# Shaping an antibody interface against a DUF7683 protein

The target is a DUF7683 domain-containing protein from Microcystis aeruginosa: MNNKIDNIELIRVLVWFNKDNDDYVGEYTLNILDINELKKIFNVTDSDEQMINCYPVFVEQASYLESLLNIEIDLEKYDYFVECYGNK

The starting binder is an antibody Fv: VH: EVQLVESGGALVQPGRSLRLSCAASGFNFGPVNMHWVRQAPGKGLEWVSGIKKFGTGTGYADSVKGRFTISRDNAKNSLYLQVNSLRAEDTALYYCVKIYKNYHTALGNVDYDSYWGQGTLVTVSS VL: DIVMTQFPLSLPVTPGEPASISCRSSQSLVQANGYNVLDWYLQKPGQSPQLLIYLASNRDSGVPDRFSGSGSGTDFTLKISRVEAEDVGVYYCMQVGATLTFGQGTRLEIK

Structure prediction before any mutation:
């Protein structure tokens, strides 16, 4: 799993916000996913090899994540994103 | 370097239309919320309209609903405001505003950015 | 609809003295993660607004440490420990959400 850049540990999270007011609601750390499969589902291009950019979750991504993580995703109530942080 | 360059402001008569543009550079445009904020001469700041990252939603101030339309073109890194049925009270300097916030809850910090352009002047006068 | 109320609206200050500006929100600005979505901006004469403080208490890069923000929920304060001539301008608080809502502004002037 390619979770490091120059000795920086990469942490990927699923984060979601209330659709009406854009308030933060919650997050789920994605520490067990195959990055190559994740990049395929999110249509990540070669220019972002380590998947460090922010990606929106639509119906296809939601179906994949619900099955993998055994969680409920409600795209009518919330905006969901996959985000990446560097950990010192 | 982050740059936001507004254009399209002009002197027009009431009832006319304009299209304001904001060219963005120096950052990843898709994952940021974009806004239009205006300032009438000698007055405070007034939010006009916003569009969420990736275009997932829009909002408008009550004073412009039905007359103004915000849009973005992520391939061109551009934000737009179609301003129709202009009134004297729409006279203002219109700012393009970038808001980026990314909570790093697991790390106990936040990545936060706010940038404003120099504005484009719309004057509505008989 | 969130209403932001700022006071005082006019703030004459002697150079080297402290200054304090208050901002009150009609609704709590605390997010589920504990952050308060409130920014402070300075608009110097003839310029665009510049971010000073984000999320109530965090100084933006390059902002002098004489500026500090505090508060939570509905009541927020911007403090300048020692006012300098370059601090002249109008200070705005702003709530950050799906919409942006500004206070009326506080004009800081050197007297």
């Amino acid at each position: 799993m390619n979770n490091k850049i120059d000795n920086i540990e990469l942490i990927r999270v699923l984060v979601w916000f209330n659709k009406d007011n854009d308030d933060y609601v919650g997050e789920y750390t994605l520490n067990i996913l195959d990055i190559n499969e994740l990049k395929k589902i999110f249509n990540v291009t070669d220019s972002d090899e380590q998947m460090i950019n922010c990606y929106p979750v639509f119906v296809e991504q939601a179906s994949y994540l619900e099955s993998l993580l055994n969680i409920e995703i409600d795209l009518e109530k919330y905006d969901y994103f996959v985000e990446c942080y560097g950990n010192k | 370097e982050v740059q936001l360059v507004e254009s399209g402001g002009a002197l027009v008569q009431p009832g006319r239309s304009l299209r304001l543009s904001c060219a963005a550079s120096g950052f990843n445009f898709g994952p940021v919320n974009m806004h239009w904020v205006r300032q009438a001469p000698g007055k405070g700041l007034e939010w006009v309209s916003g569009i969420k990252k990736f275009g997932t939603g829009t909002g408008y101030a009550d004073s412009v609903k039905g007359r103004f339309t915000i849009s973005r073109d992520n391939a061109k890194n551009s934000l737009y405001l179609q301003v129709n049925s202009l009134r004297a009270e729409d006279t203002a300097l219109y700012y393009c505003v970038k808001i980026y916030k990314n909570y790093h809850t697991a790390l106990g910090n936040v990545d936060y950015d706010s940038y404003w352009g120099q504005g484009t002047l719309v004057t509505v006068s008989s | 609809d969130i209403v932001m109320t700022q006071f005082p609206l006019s703030l004459p200050v002697t150079p080297g003295e402290p200054a304090s500006i208050s901002c009150r929100s009609s609704q709590s600005l605390v997010q589920a993660n504990g952050y308060n979505v409130l920014d402070w901006y300075l608009q110097k004469p003839g310029q665009s607004p510049q971010l000073l403080i984000y999320l109530a208490s965090n100084r933006d890069s390059g902002v002098p440490d004489r500026f500090s923000g505090s508060g939570s929920g509905t009541d927020f304060t911007l403090k300048i420990s020692r006012v300098e001539a370059e601090d002249v301008g109008v200070y705005y608080c702003m709530q950050v959400g799906a919409t942006l809502t500004f206070g009326q502004g506080t004009r800081l002037e050197i007297k």

The site combines target strands and loops, mixing acidic residues (D22, D23, E27, D79, E83) with aromatic ones (F17, Y24, F81, Y85). Numbering runs sequentially along each chain and follows no antibody scheme. Every structure and outcome here is a computed prediction, and binding has not been measured.

Each mutant is built on and compared with the template, the best design so far.

## The rim around target K19 to E27

What happens when heavy-chain Y103V/T105G, in CDR-H3, is combined with light-chain Q31R/A98I, in CDR-L1 and CDR-L3?

Result: The mutant ranks far worse than the template. Heavy-chain V103 gives up the tyrosine's packing against target F17 and Y24, and G105 loses the hydrogen bond to target E27. Light-chain R31 forms a salt bridge with target D23 but drops the glutamine's hydrogen bonds, while I98 loses the backbone hydrogen bond to target N21. Any of these losses could contribute.

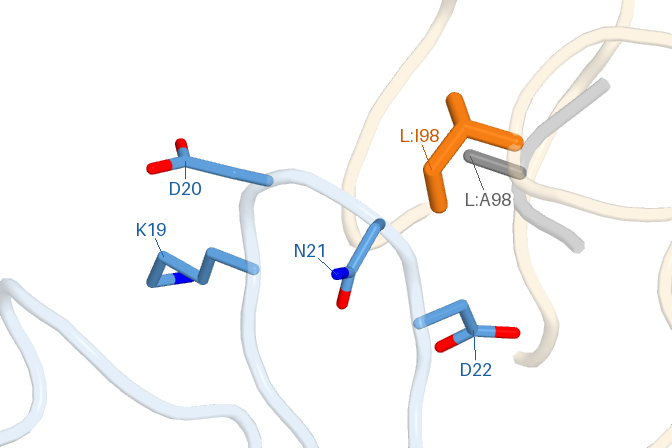
Light-chain A98I, with the old side chain in gray, the new one in orange and target K19, D20, N21 and D22 in blue. The close-ups each come from a single predicted structure, whose polar contacts are dashed; the text counts only contacts that most of the models share.

How does heavy-chain T56S, in CDR-H2, fare alongside light-chain N33T/A98Y?

Result: It ranks about level, and the template stays. Heavy-chain S56 still only grazes target D79, light-chain T33 still rests against target Y24, and light-chain Y98 keeps the backbone bond to target N21. That bond needs no side-chain atoms, which may be why it survives a much larger residue.

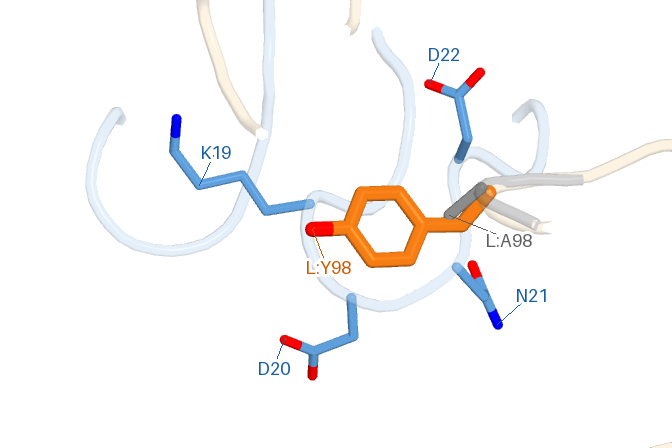
Light-chain A98Y beside target K19, D20, N21 and D22.

## CDR-H2 and its neighbours

What comes of heavy-chain K52R with light-chain N33Y/G97I?

Result: It underperforms by a wide margin in silico. In the template, heavy-chain K52 forms a salt bridge with target D79 and a hydrogen bond to the backbone of target K19. Arginine keeps the charge, but the mutant cannot be placed reliably on the target, so there are no new contacts to interpret.

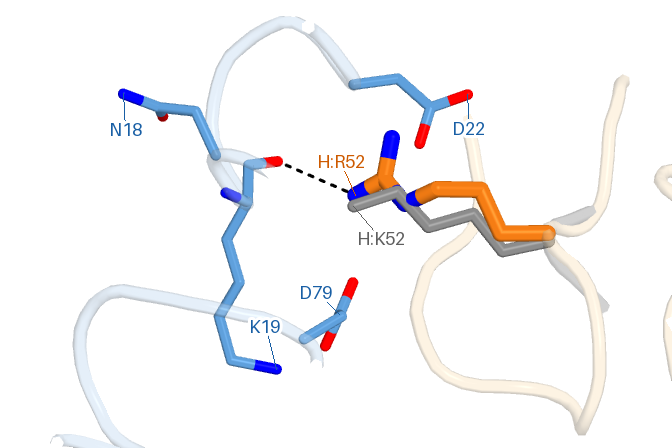
Heavy-chain K52R with target N18, K19, D22 and D79.

What does heavy-chain K52N do on its own?

Result: This mutant ranks far worse, and its position on the target is also uncertain. Here a single mutation is responsible. Asparagine is short and neutral, so the likely cause is losing the lysine's reach and charge toward target K19 and D79.

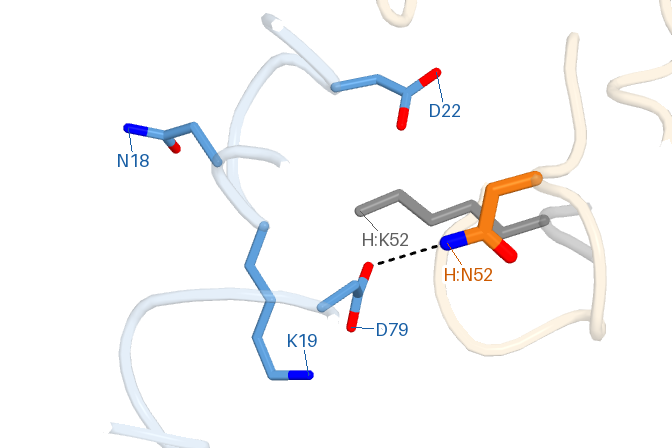
Heavy-chain K52N with target N18, K19, D22 and D79.

Where does heavy-chain P31T/K52Y/N102P with light-chain G97Y land?

Result: It ranks far worse, again without a dependable binding geometry. Removing heavy-chain K52 could be enough to explain this. The other mutations, including the loss of CDR-H1's P31 from against target C54, cannot be judged separately.

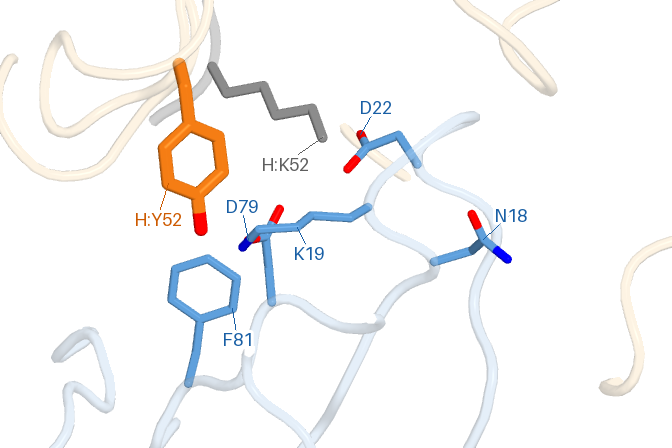
Heavy-chain K52Y, overlaid on the template's pose, with target N18, K19, D22, D79 and F81.

How does the design respond to heavy-chain P31D/F54W/T105I?

Result: It underperforms heavily in silico. Heavy-chain F54 lies against target C54, P56 and F81, whereas the bulkier tryptophan loses C54. Heavy-chain D31 still meets target C54 but brings a charge to a largely nonpolar patch, and I105 lacks the hydroxyl to bond with target E27. Poorer fit at the patch is one plausible cause.

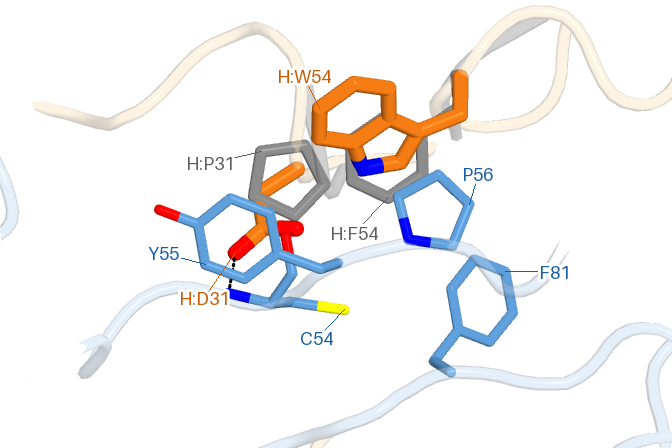
Heavy-chain F54W and P31D with target C54, Y55, P56 and F81.

## CDR-H3 and the edges of the site

What is the effect of heavy-chain N28D/A106L/S114A with light-chain V37T?

Result: The mutant outperforms the template in silico, and all four mutations are carried forward. In CDR-H3, A106 only brushes target E27, while the longer leucine reaches the hydrophobic target I11. Light-chain A32 also gains contact with target V25. Heavy-chain D28 remains at the fringe near target N53, and heavy-chain A114 and light-chain T37 make no consistent contact. The leucine is therefore the likeliest contributor, though it is not tested alone.

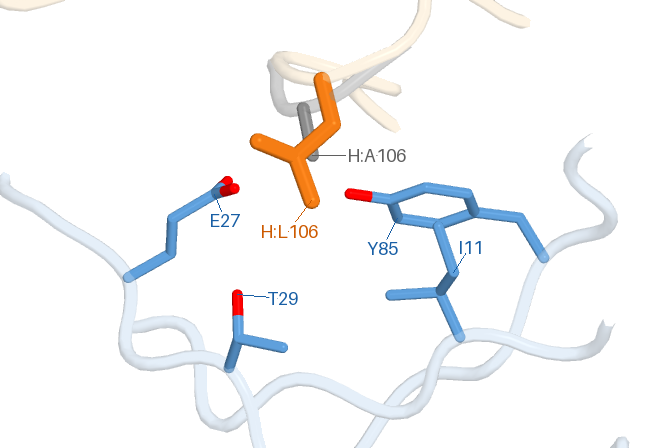
Heavy-chain A106L with target I11, E27, T29 and Y85.

What does heavy-chain T105I do by itself on this template?

Result: The ranking is essentially unchanged, and the mutation is not kept. Isoleucine trades the hydrogen bond to target E27 for packing against both Y24 and E27, while heavy-chain K101 gains a salt bridge with target D22. The hydroxyl appears dispensable here. That casts suspicion on P31D/F54W in the earlier mutant, although its template differs.

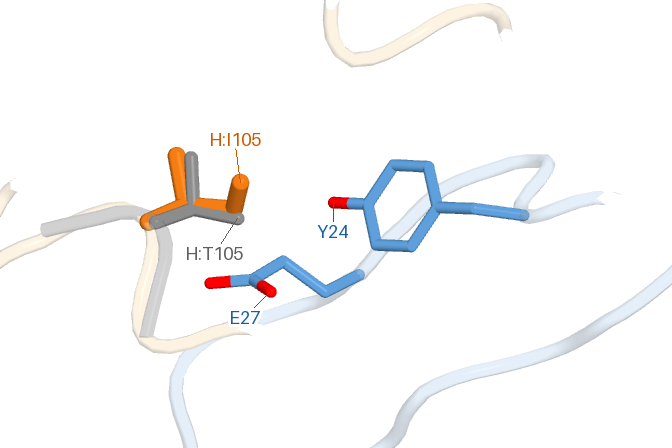
Heavy-chain T105I with target Y24 and E27.

What follows from heavy-chain Y103F/L106P/L107G with light-chain A98P?

Result: The design ranks far worse. In CDR-H3, F103 keeps target F17 but loses Y24, P106 meets target I52 instead of I11, and G107 gives up target Y85 and N87. Light-chain P98 loses the backbone bond to target N21, consistent with proline having no amide hydrogen. The cost may be shared between lost packing and altered loop shape.

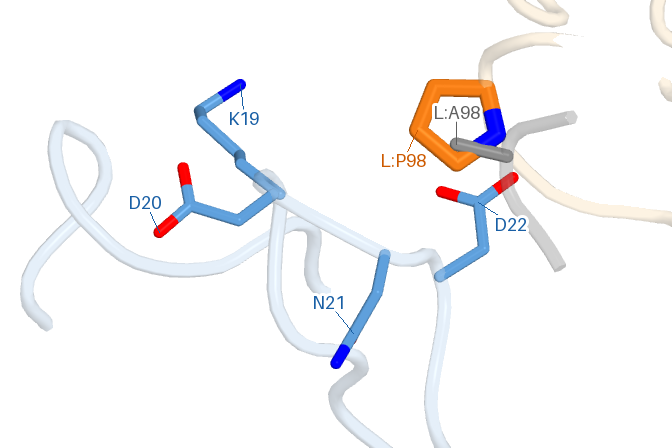
Light-chain A98P with target K19, D20, N21 and D22.

How does heavy-chain N33H/T56Y perform with light-chain N33Y?

Result: It underperforms severely in silico. Heavy-chain Y56 gains packing against target P56, F58 and D79, and bonds to the backbone of target V57 and Y80. However, H33 in CDR-H1 loses the hydrogen bond to target D22, and light-chain Y33 and Q31 both loosen their hold on target Y24. New contacts at one edge apparently do not offset losses elsewhere.

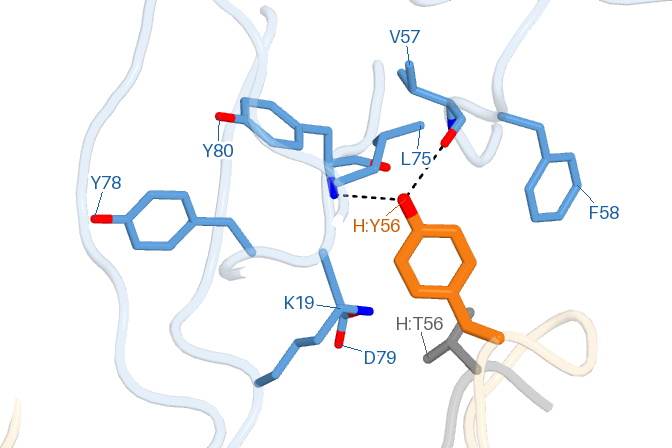
Heavy-chain T56Y with target K19, V57, F58, L75, Y78, D79 and Y80.

What changes with heavy-chain L106I?

Result: It ranks on a par with the template, so leucine stays. Isoleucine keeps the contact with target I11 and adds Y85, suggesting that either hydrophobic shape serves.

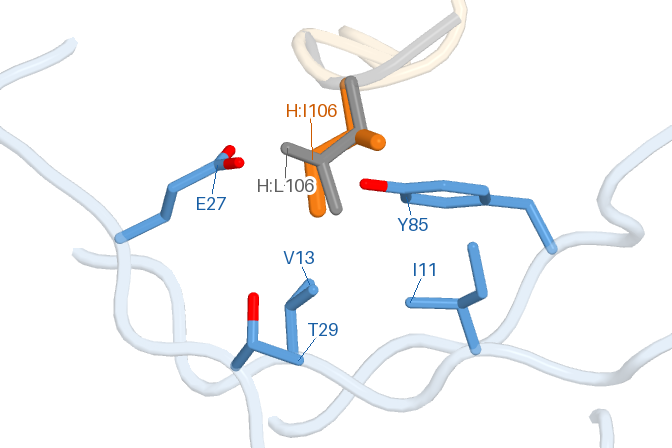
Heavy-chain L106I with target I11, V13, E27, T29 and Y85.

## The target loops at N21 and C54

How does light-chain A98H fare alone?

Result: It ranks worse. Histidine preserves both the backbone bond and the packing with target N21, although light-chain A32 loses target V25. The local contacts do not explain the drop, and neither does size alone, since tyrosine is tolerated here in an earlier combination.

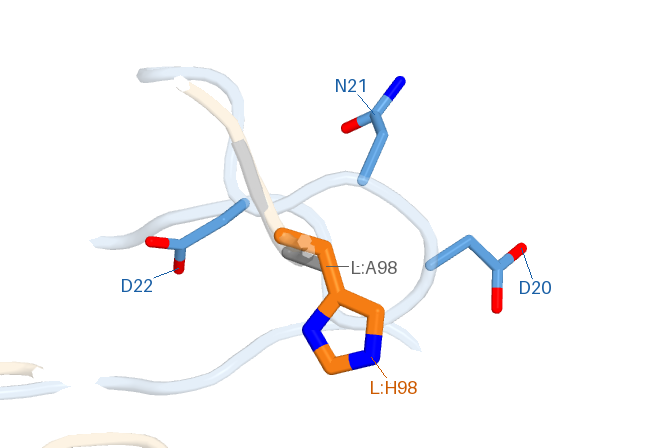
Light-chain A98H with target D20, N21 and D22.

What about heavy-chain T56K with light-chain G97N/A98N?

Result: This combination underperforms in silico. Heavy-chain K56 bonds to the backbone of target V57 and lies against F58, D79 and F81. Light-chain N98 adds a bond to the backbone of target D20, while N97 stays peripheral. Meanwhile heavy-chain N33 loses its bond to target D22, and light-chain Q31 its packing against target Y24. These disturbances may outweigh the gains.

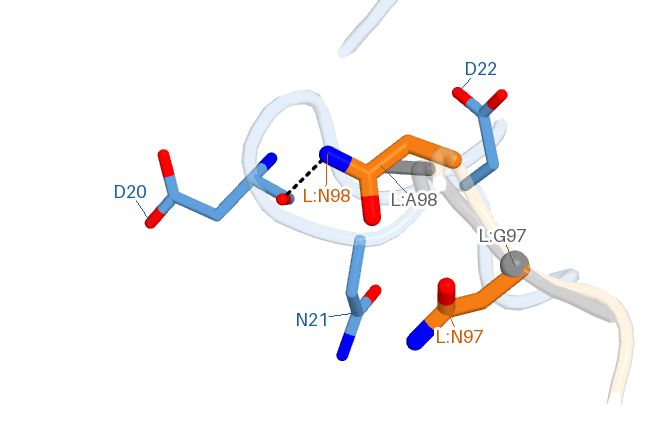
Light-chain A98N and G97N with target D20, N21 and D22.

Where does heavy-chain P31H/F54R/L106V rank?

Result: It ranks far worse than the template. Heavy-chain H31 still contacts target C54, and V106 still reaches target I11. Heavy-chain R54 bonds to the backbone of target C54 and keeps P56, but loses the ring's packing against C54 and F81. Replacing an aromatic ring with a charge at this patch is the likeliest cause, though it is not isolated.

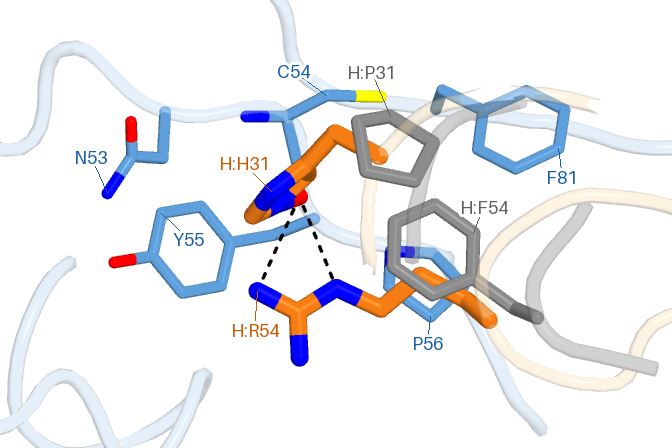
Heavy-chain F54R and P31H with target N53, C54, Y55, P56 and F81.

## CDR-H3 between target D22 and Y85

What does heavy-chain K101R/N102R/H104Y bring?

Result: The mutant ranks better and becomes the template. Heavy-chain K101 and N102 hardly reach the target. In their place, R101 forms a salt bridge with target D22 and bonds to its backbone, while R102 bonds to the backbone of target I52 and C84 and lies against N53 and E83. Long, positively charged hydrogen-bond donors plausibly suit this acidic surface. Heavy-chain Y104 keeps target Y85, spreads onto V13 and V15 and bonds to E27, which heavy-chain T105 releases.

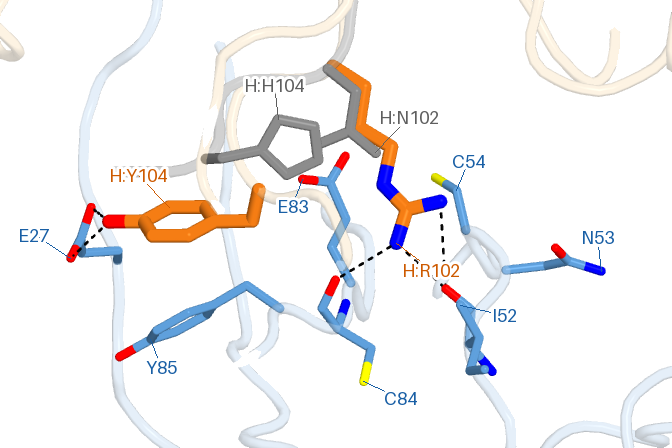
Heavy-chain H104Y and N102R, with the earlier binder overlaid on the new pose, beside target E27, I52, N53, C54, E83, C84 and Y85.

What happens when heavy-chain Y104H restores the histidine?

Result: It outperforms the template in silico and is kept. Histidine rests only against target Y85, but heavy-chain T105 regains target E27 and heavy-chain P31 regains target C54. The tyrosine's broader contacts may come at the expense of fit elsewhere. The reversal also assigns the previous gain to the arginines as a pair.

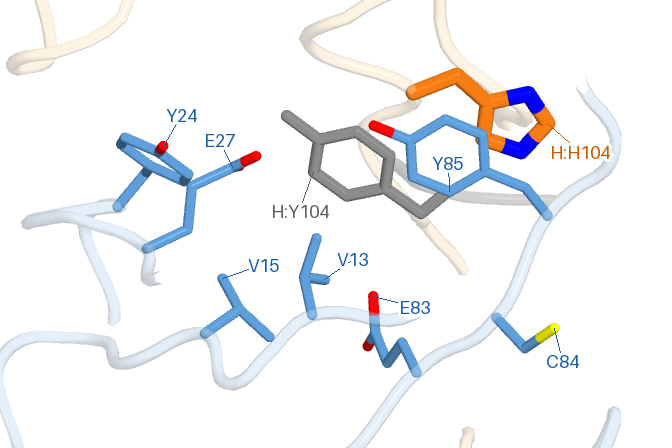
Heavy-chain Y104H with target V13, V15, Y24, E27, E83, C84 and Y85.

## The whole interface

The best design carries heavy-chain N28D/K101R/N102R/A106L/S114A and light-chain V37T. It ranks far better than the start, and its interface is predicted with confidence.

Its sequence is: VH: EVQLVESGGALVQPGRSLRLSCAASGFDFGPVNMHWVRQAPGKGLEWVSGIKKFGTGTGYADSVKGRFTISRDNAKNSLYLQVNSLRAEDTALYYCVKIYRRYHTLLGNVDYDAYWGQGTLVTVSS VL: DIVMTQFPLSLPVTPGEPASISCRSSQSLVQANGYNTLDWYLQKPGQSPQLLIYLASNRDSGVPDRFSGSGSGTDFTLKISRVEAEDVGVYYCMQVGATLTFGQGTRLEIK

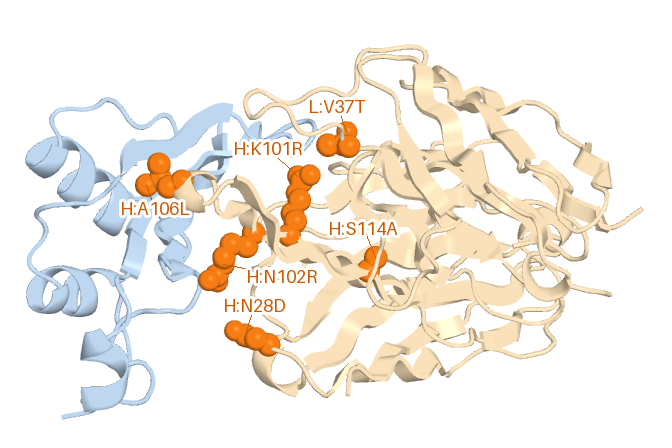
The final complex, with the target in pale blue, the binder in pale orange and side chains that differ from the start as orange spheres.

The predictions favor long, positive side chains near the target's acids and exposed backbone. Heavy-chain K52, facing target D79 and K19, has the clearest support. The heavy-chain R101/R102 pair extends this chemistry to target D22, I52 and C84.

They also favor keeping the nonpolar patches covered, although this evidence comes mostly from combined mutations. Heavy-chain F54 supplies a ring for target C54, P56 and F81, and heavy-chain Y103 does so for target F17 and Y24. Leucine or isoleucine at heavy-chain 106 meets target I11, with heavy-chain L107 and H104 against target Y85. Along the rim, the preferred designs retain hydrogen bonds from heavy-chain N33 to target D22, light-chain Q31 to the backbone of target Y24, and the backbone of light-chain A98 to target N21.

The predictions disfavor replacing heavy-chain K52, putting tyrosine at heavy-chain 104 or histidine at light-chain 98, and combinations that strip CDR-H3 of its packing or alter heavy-chain P31 and F54. Extra contacts alone, such as those from larger residues at heavy-chain 56, are no guarantee of a better-ranked design.